# Minibinder variants against an ASCH domain-containing protein

The target was an ASCH domain-containing protein from the FCB group.

Target sequence: MLIKKAVLQGIASGDIDLAFRCWKRPTVKQGGTLRTAIGVLAIESIEATTRQKITDDDSRLAGYASRSELLEGLSGREGTVFRISLCLSGEDPRAALAQQQPTPEELVALDQRLRRLKWAIDVLRLIHRWPGRRAPDLADEFGLPTDRFKPRVRRLKEFGLTKSLKVGYELSPRGRCVLEHLERGQA

Starting binder sequence: DFDFELAFENFLGSGASSEADINAFLDELFEEAPSLASRITTYIEAWLEDFENPERSRLIRRLLRRR

The two are predicted to dock like this:
Amino acid sequence: MLIKKAVLQGIASGDIDLAFRCWKRPTVKQGGTLRTAIGVLAIESIEATTRQKITDDDSRLAGYASRSELLEGLSGREGTVFRISLCLSGEDPRAALAQQQPTPEELVALDQRLRRLKWAIDVLRLIHRWPGRRAPDLADEFGLPTDRFKPRVRRLKEFGLTKSLKVGYELSPRGRCVLEHLERGQA
Amino acid sequence: DFDFELAFENFLGSGASSEADINAFLDELFEEAPSLASRITTYIEAWLEDFENPERSRLIRRLLRRR
Repeated sequence: MLIKKAVLQGIASGDIDLAFRCWKRPTVKQGGTLRTAIGVLAIESIEATTRQKITDDDSRLAGYASRSELLEGLSGREGTVFRISLCLSGEDPRAALAQQQPTPEELVALDQRLRRLKWAIDVLRLIHRWPGRRAPDLADEFGLPTDRFKPRVRRLKEFGLTKSLKVGYELSPRGRCVLEHLERGQA
Repeated sequence: DFDFELAFENFLGSGASSEADINAFLDELFEEAPSLASRITTYIEAWLEDFENPERSRLIRRLLRRR
């Protein structure tokens, strides 16, 4: 489910708690969650509806200036209209993970996964050497286009090993611990 | 004005693996951000190069290329 940054700001402030989508098949489920730039959203409900049932209050709570603007956003799309209730429910769990030391069990699992990623140790080393360096410059140093380098850093972020800065990246405390472990294993 | 990288990561984390679920995700992605189609394709293919589930990876790649 894609949500515009302006709508995310309205969700964060509490002004917005609805979304409307026209889908052939829903991309979210009731009780599901969605990580976003503002944190984790909870999907409280998803209900099939019709364009005729959408109210002015629905439109305001979905972040539109009018019902006409909401309906324009649904025009030309095929499928069922879904009314989705959502709220900001918490922080991105990767931020907390990044601050934690890995358990011995986690280290074994990470070692196995990261060794399968033949580039992972080298990307961790590069970020450790050049914290805050621009992603295009890191990519050039690594020998990849930026669009092929960034997914690798984001994959390491899923393990809690890297943090995104305004410019570039740094290793998290967890990432420094894991890199130290991997380098000792080479000795 | 969309974070399509995070949207793809959410999709992967959901465990959704059916052709219908993958198509629903890709349809939304390309309908909402058609001007980013080349960047989206490059990003997804780069992510999948070392993806741990080769069957899911092949299916996503096949459906992505049909677009």

All structures and outcomes here were computed, and none has been tested experimentally.

## F2Q and L29H

The binder's Phe2 lay against the target's Leu2, Ile3 and Lys4, and its Leu29, in helix 2, also met target Leu2. Replacing them with glutamine and histidine was predicted to be harmless. His29 still reached Leu2, while Gln2 made no lasting contact. A new salt bridge from binder Arg39 to target Asp147 may have helped offset the loss. The starting design was kept.

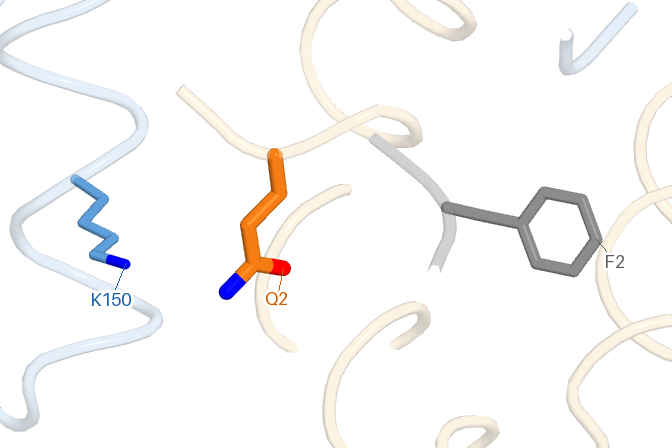
F2Q near target Lys150, with the old binder laid onto the new pose; the old side chain is gray, the new one orange and the target's residues blue. Here and below, any dashes link polar atoms that lie close in one sampled model; the text counts only contacts that most of the models share.

## A20I and A46I

Binder Ala20, in helix 2, touched target Arg25, and Ala46, in helix 3, sat against target Arg148 and Pro151. With isoleucine at both sites, predicted affinity was lower. Each isoleucine kept the same partners, so the contacts did not explain the drop, though a bulkier side chain may fit poorly at either site.

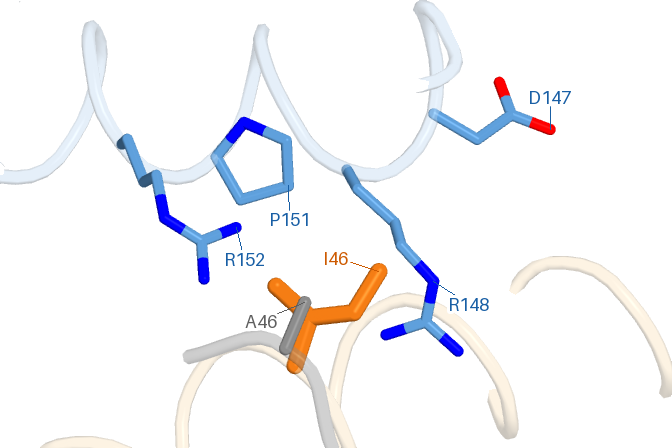
A46I with target Asp147, Arg148, Pro151 and Arg152.

## D21F and E49D

The binder's Asp21 and Glu49 formed salt bridges with target Arg25 and Arg148, respectively. This pair of mutations was predicted to diminish binding. The shorter Asp49 kept its bridge, whereas Phe21 could only rest against Arg25. The lost charge pair was a plausible cause, but neither mutation was tried alone.

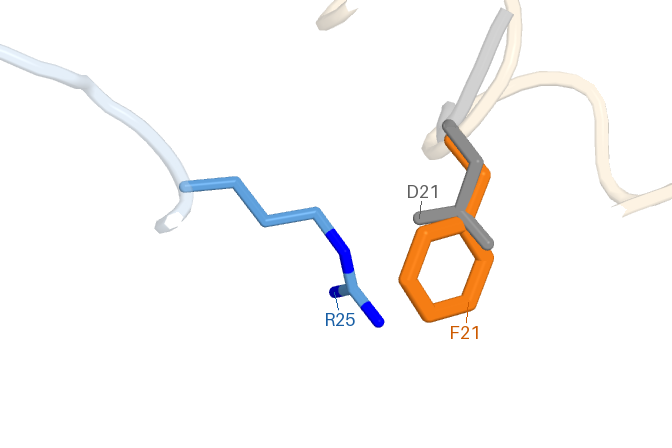
D21F with target Arg25.

## Y43V

Tyr43, in the binder's helix 3, contacted target Pro151 and Arg154 and hydrogen-bonded to the arginine. Valine left predicted affinity about the same and was not kept. It touched target Asp147 instead, and salt bridges appeared from binder Asp3 to Arg154 and from binder Arg39 to Asp147, perhaps making up for the missing ring.

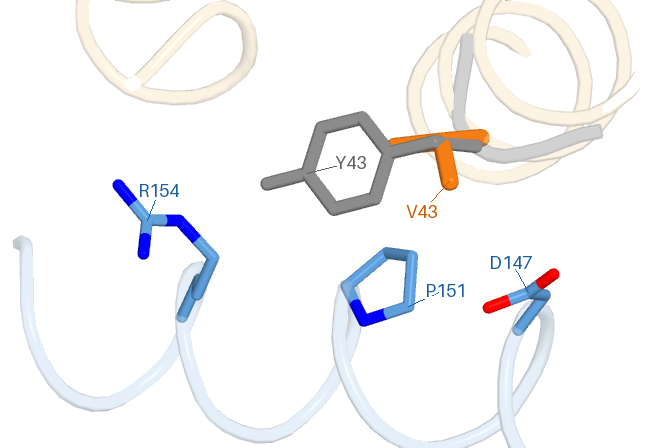
Y43V with target Asp147, Pro151 and Arg154.

## L6E and L29A

Leu6, in the binder's helix 1, lay against target Arg35 and Thr36, while Leu29 touched target Leu2. The variant was predicted to boost binding and became the best design so far. Glu6 formed salt bridges with target Arg35, Arg94 and Arg154, a basic cluster that probably suits a carboxylate better than a leucine. Ala29 kept its contact with Leu2, which binder Ala7 and Glu28 now also lay against. Either mutation could have contributed, and both were carried forward.

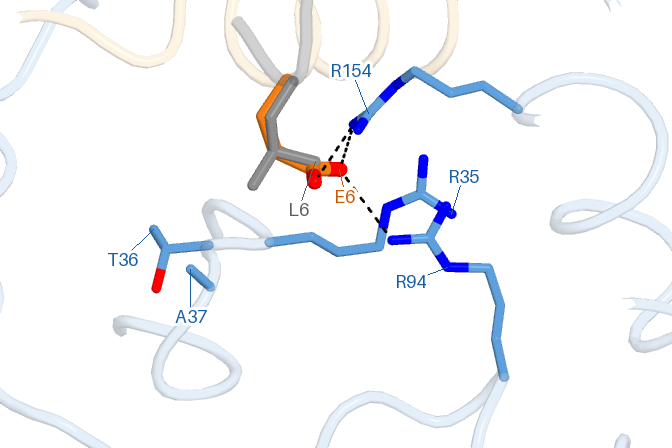
L6E with target Arg35, Thr36, Ala37, Arg94 and Arg154.

## A20E and D21L

Binder Ala20 and Asp21 both met target Arg25, the aspartate through a salt bridge. Predicted affinity was far lower with these mutations. Glu20 took over the bridge, and Leu21 only grazed the arginine. Charge pairing alone was apparently not enough: the acid may need to sit at position 21, or position 20 may lack room for it.

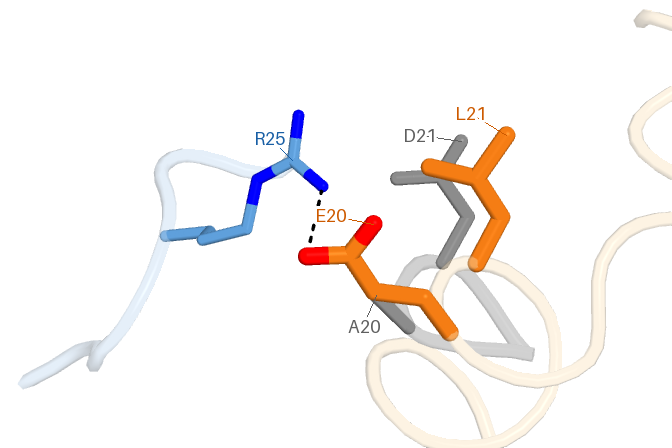
A20E and D21L with target Arg25.

## E5A and Y43F

The binder's Glu5 rested against target Arg154, and Tyr43 contacted target Pro151 and Arg154, with a hydrogen bond to the latter. Trimming Glu5 and removing the tyrosine hydroxyl was predicted to be harmless, and the best design so far stood. Ala5 and Phe43 kept the packing contacts. As with Y43V, the hydrogen bond seemed dispensable.

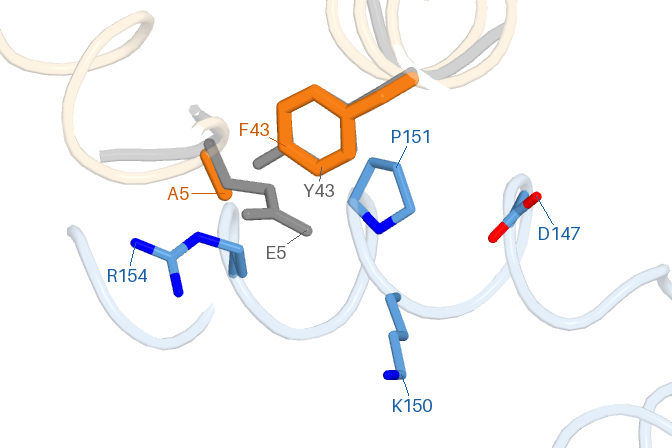
Y43F and E5A with target Asp147, Lys150, Pro151 and Arg154.

## E9S

Glu9, in the binder's helix 1, formed salt bridges with target Arg35, Arg94 and Arg154 but also sat near the like-charged target Glu158. Serine made no real difference to predicted affinity and was not adopted here. Ser9 only brushed the target, while binder Asp3 paired with Arg154 and Glu5 with target Lys150. These pairs and the relief of repulsion may have balanced the lost bridges.

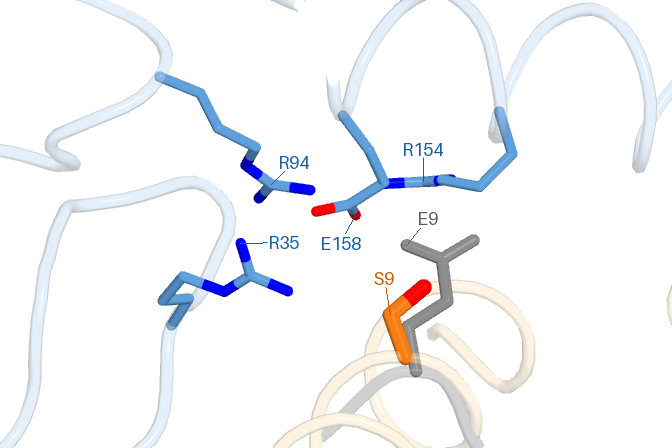
E9S with target Arg35, Arg94, Arg154 and Glu158.

## F2E and A46Y

Binder Phe2 covered target Leu2, Ile3 and Lys4, and Ala46 sat against target Arg148 and Pro151. Together, the mutations were predicted to be very harmful. Glu2 had only a glancing contact with target Lys5, and Tyr46 met target Asp147 and Arg148 but not Pro151. Backbone hydrogen bonds to target Met1 and Lys5 also disappeared. Since the Phe2 contacts had been lost before at no net cost, crowding at position 46 was a reasonable suspect, although the new charge at position 2 could also have mattered.

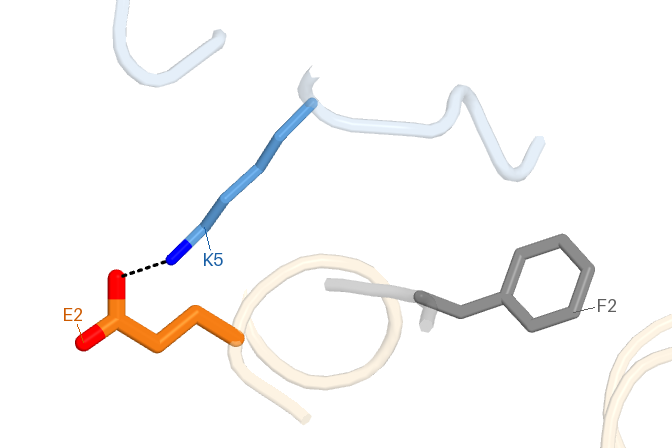
F2E with target Lys5, with the old binder laid onto the new pose.

## D50P and F51Y

Asp50, at the end of the binder's helix 3, touched target Leu117 and hydrogen-bonded to target Trp119 and, through backbone, to Arg155. Binder Phe51 just reached Arg155. This variant had lower predicted affinity. Pro50 held no stable contact, and Tyr51 stayed at the fringe near target Arg116 and Arg155. Losing the aspartate's hydrogen bonds was a likely reason, and proline may also have distorted the helix end.

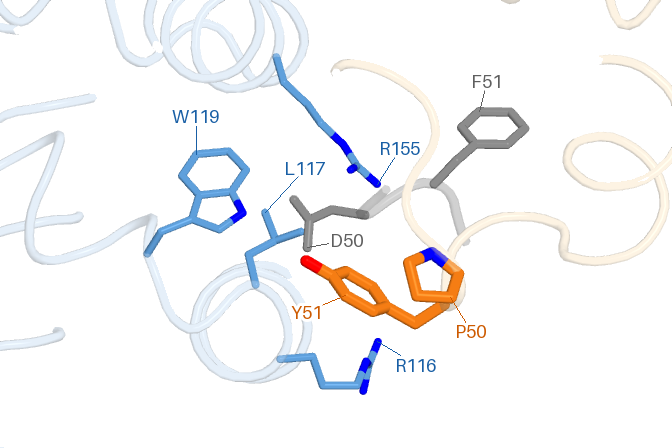
D50P and F51Y with target Arg116, Leu117, Trp119 and Arg155, with the old binder laid onto the new pose.

## A33L

Ala33, in the loop after the binder's helix 2, had no consistent contact with the target. Leucine there was predicted to be helpful, and it joined the best design so far. Leu33 itself only skimmed target Leu2, but binder Glu32 regained contact with that residue. Further away, binder Glu5 paired with target Arg154, and Tyr43 moved from Arg154 to target Lys150. The gain may have been indirect, through a change in how the binder sat.

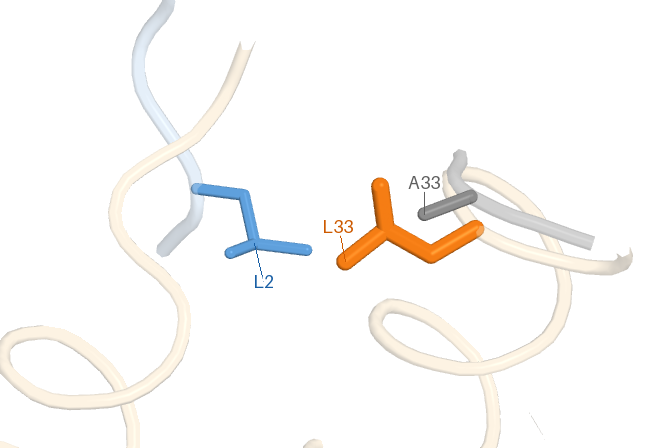
A33L with target Leu2.

## F2I

The ring of binder Phe2 spanned target Leu2, Ile3 and Lys4. With isoleucine, predicted affinity was essentially unchanged, so phenylalanine stayed. Ile2 kept Leu2 and Lys4 but lost Ile3, suggesting that this site did not need an aromatic ring.

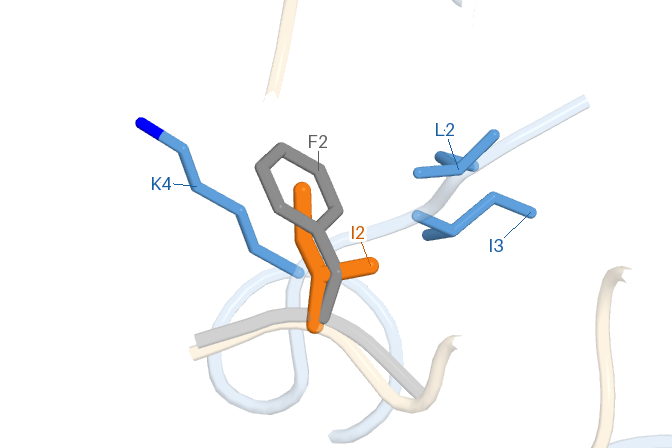
F2I with target Leu2, Ile3 and Lys4.

## E9S and W47Y

Binder Glu9 still bridged target Arg35, Arg94 and Arg154 while lying near Glu158. Trp47, in helix 3, lay across target Pro151, Arg154 and Arg155. The combination was predicted to boost binding, and both mutations entered the best design so far. Ser9 hydrogen-bonded to Glu158, replacing a repulsion, and the smaller Tyr47 kept the tryptophan's partners. E9S alone had been neutral in the predictions, so the gain may have needed Tyr47, or the Leu33 added since then.

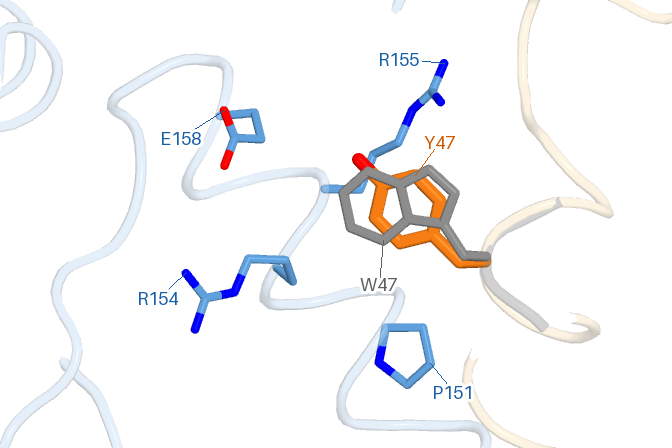
W47Y with target Pro151, Arg154, Arg155 and Glu158.

## A20G and L33F

The binder's Ala20 touched target Arg25, and Leu33 lightly met target Leu2. These substitutions were predicted to be harmful. Phe33 made fuller contact with Leu2, but Gly20 hardly reached Arg25, and binder Glu28 lost touch with target Thr27. Glycine may have loosened helix 2, or the larger ring may have displaced it.

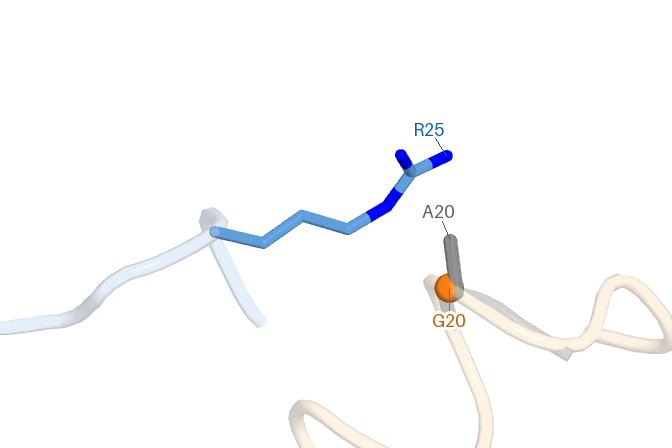
A20G with target Arg25.

## D1K and F2M

Binder Asp1 made a backbone-to-backbone hydrogen bond with target Lys5, and Phe2 lay along target Leu2, Ile3 and Lys4. Predicted affinity held steady, and neither mutation was retained. Lys1 kept the hydrogen bond, which probably explains why reversing the charge was tolerated. Met2, like isoleucine earlier, touched Leu2 and Lys4.

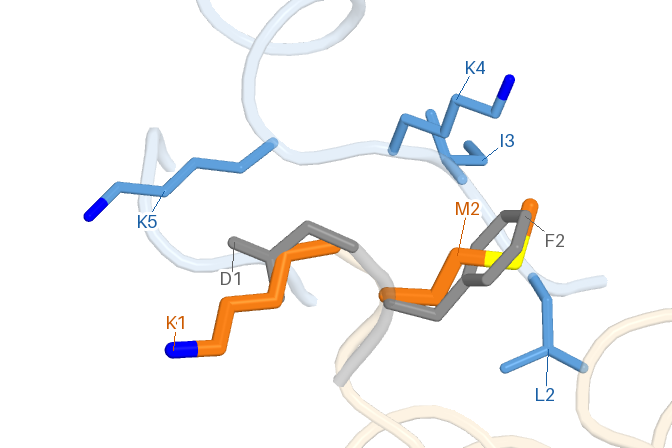
F2M and D1K with target Leu2, Ile3, Lys4 and Lys5.

## E5W and S18Y

By now binder Glu5 formed salt bridges with target Lys150 and Arg154, while Ser18, in a binder loop, made faint contact with target Arg25. The variant was predicted to diminish binding sharply. Trp5 only grazed Arg154, and Tyr18 found no regular partner. Alanine had been tolerated at position 5 before those bridges formed, so the cause could have been their loss, the bulk of tryptophan or the change in the loop.

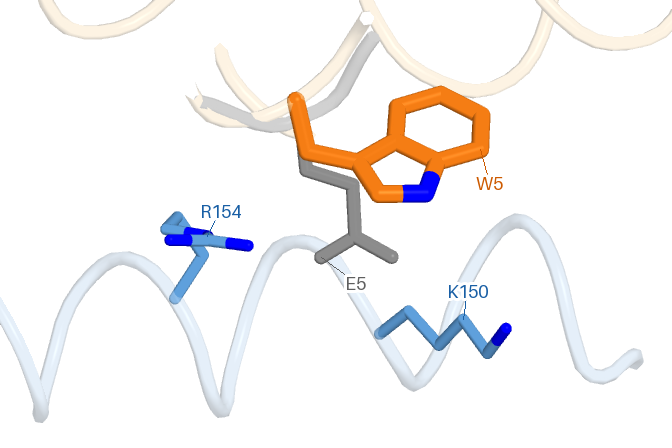
E5W with target Lys150 and Arg154.

## E32I and Y43T

Glu32, in the binder's helix 2, touched target Leu2 and paired with target Arg77, while Tyr43 lay against target Lys150 and Pro151. Predicted affinity was much lower for this variant. Ile32 kept Leu2 but could not form the salt bridge, Thr43 had no persistent contact, and binder Glu5 lost Lys150. Valine had been tolerated at position 43 in the starting design, which pointed toward the lost Arg77 bridge, though Tyr43 may have become more important since then.

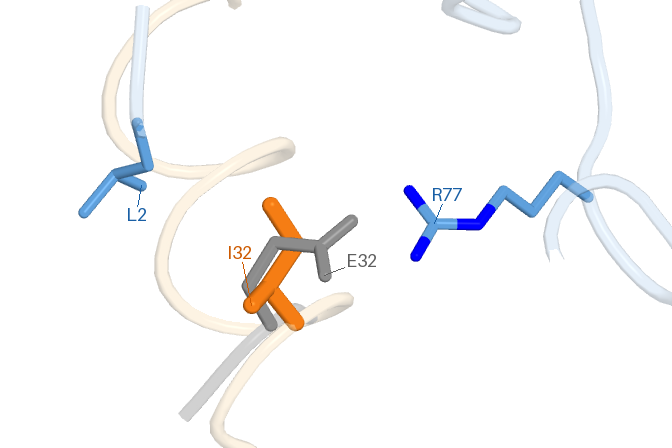
E32I with target Leu2 and Arg77.

## Final design

The best design overall carried L6E, E9S, L29A, A33L and W47Y. Its predicted affinity was far higher than the starting design's, and its interface was modelled with confidence.

Final binder sequence: DFDFEEAFSNFLGSGASSEADINAFLDEAFEELPSLASRITTYIEAYLEDFENPERSRLIRRLLRRR

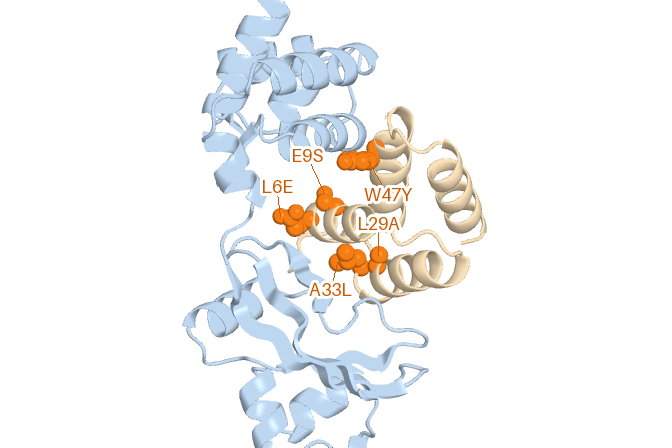
The final complex, with the target in pale blue, the binder in pale orange and the side chains that differ from the start as orange spheres.

## What the target wants from a binder

The predictions favored well-placed acids against this largely basic surface. In helix 1, binder Glu6 paired with target Arg94 and Arg154, and Glu5 with Lys150 and Arg154, while a neutral serine at position 9 suited target Glu158. In helix 2, binder Asp21 paired with target Arg25, and Glu31 and Glu32 with Arg77. In helix 3, binder Glu49 met target Arg148, and Asp50 hydrogen-bonded to Trp119.

For packing, the predictions favored alanine at binder positions 20 and 46, tyrosine at 47 across target Pro151, Arg154 and Arg155, and leucine at 33 near target Leu2. Binder positions 1 and 2 were more forgiving, and position 43 accepted phenylalanine or valine in earlier backgrounds.

The changes to avoid were replacing the alanines at binder positions 20 and 46, removing the acids at 21, 32 or 50, and placing large aromatics at 5 or 18. Each of these came paired with another mutation, so its individual predicted cost remained uncertain.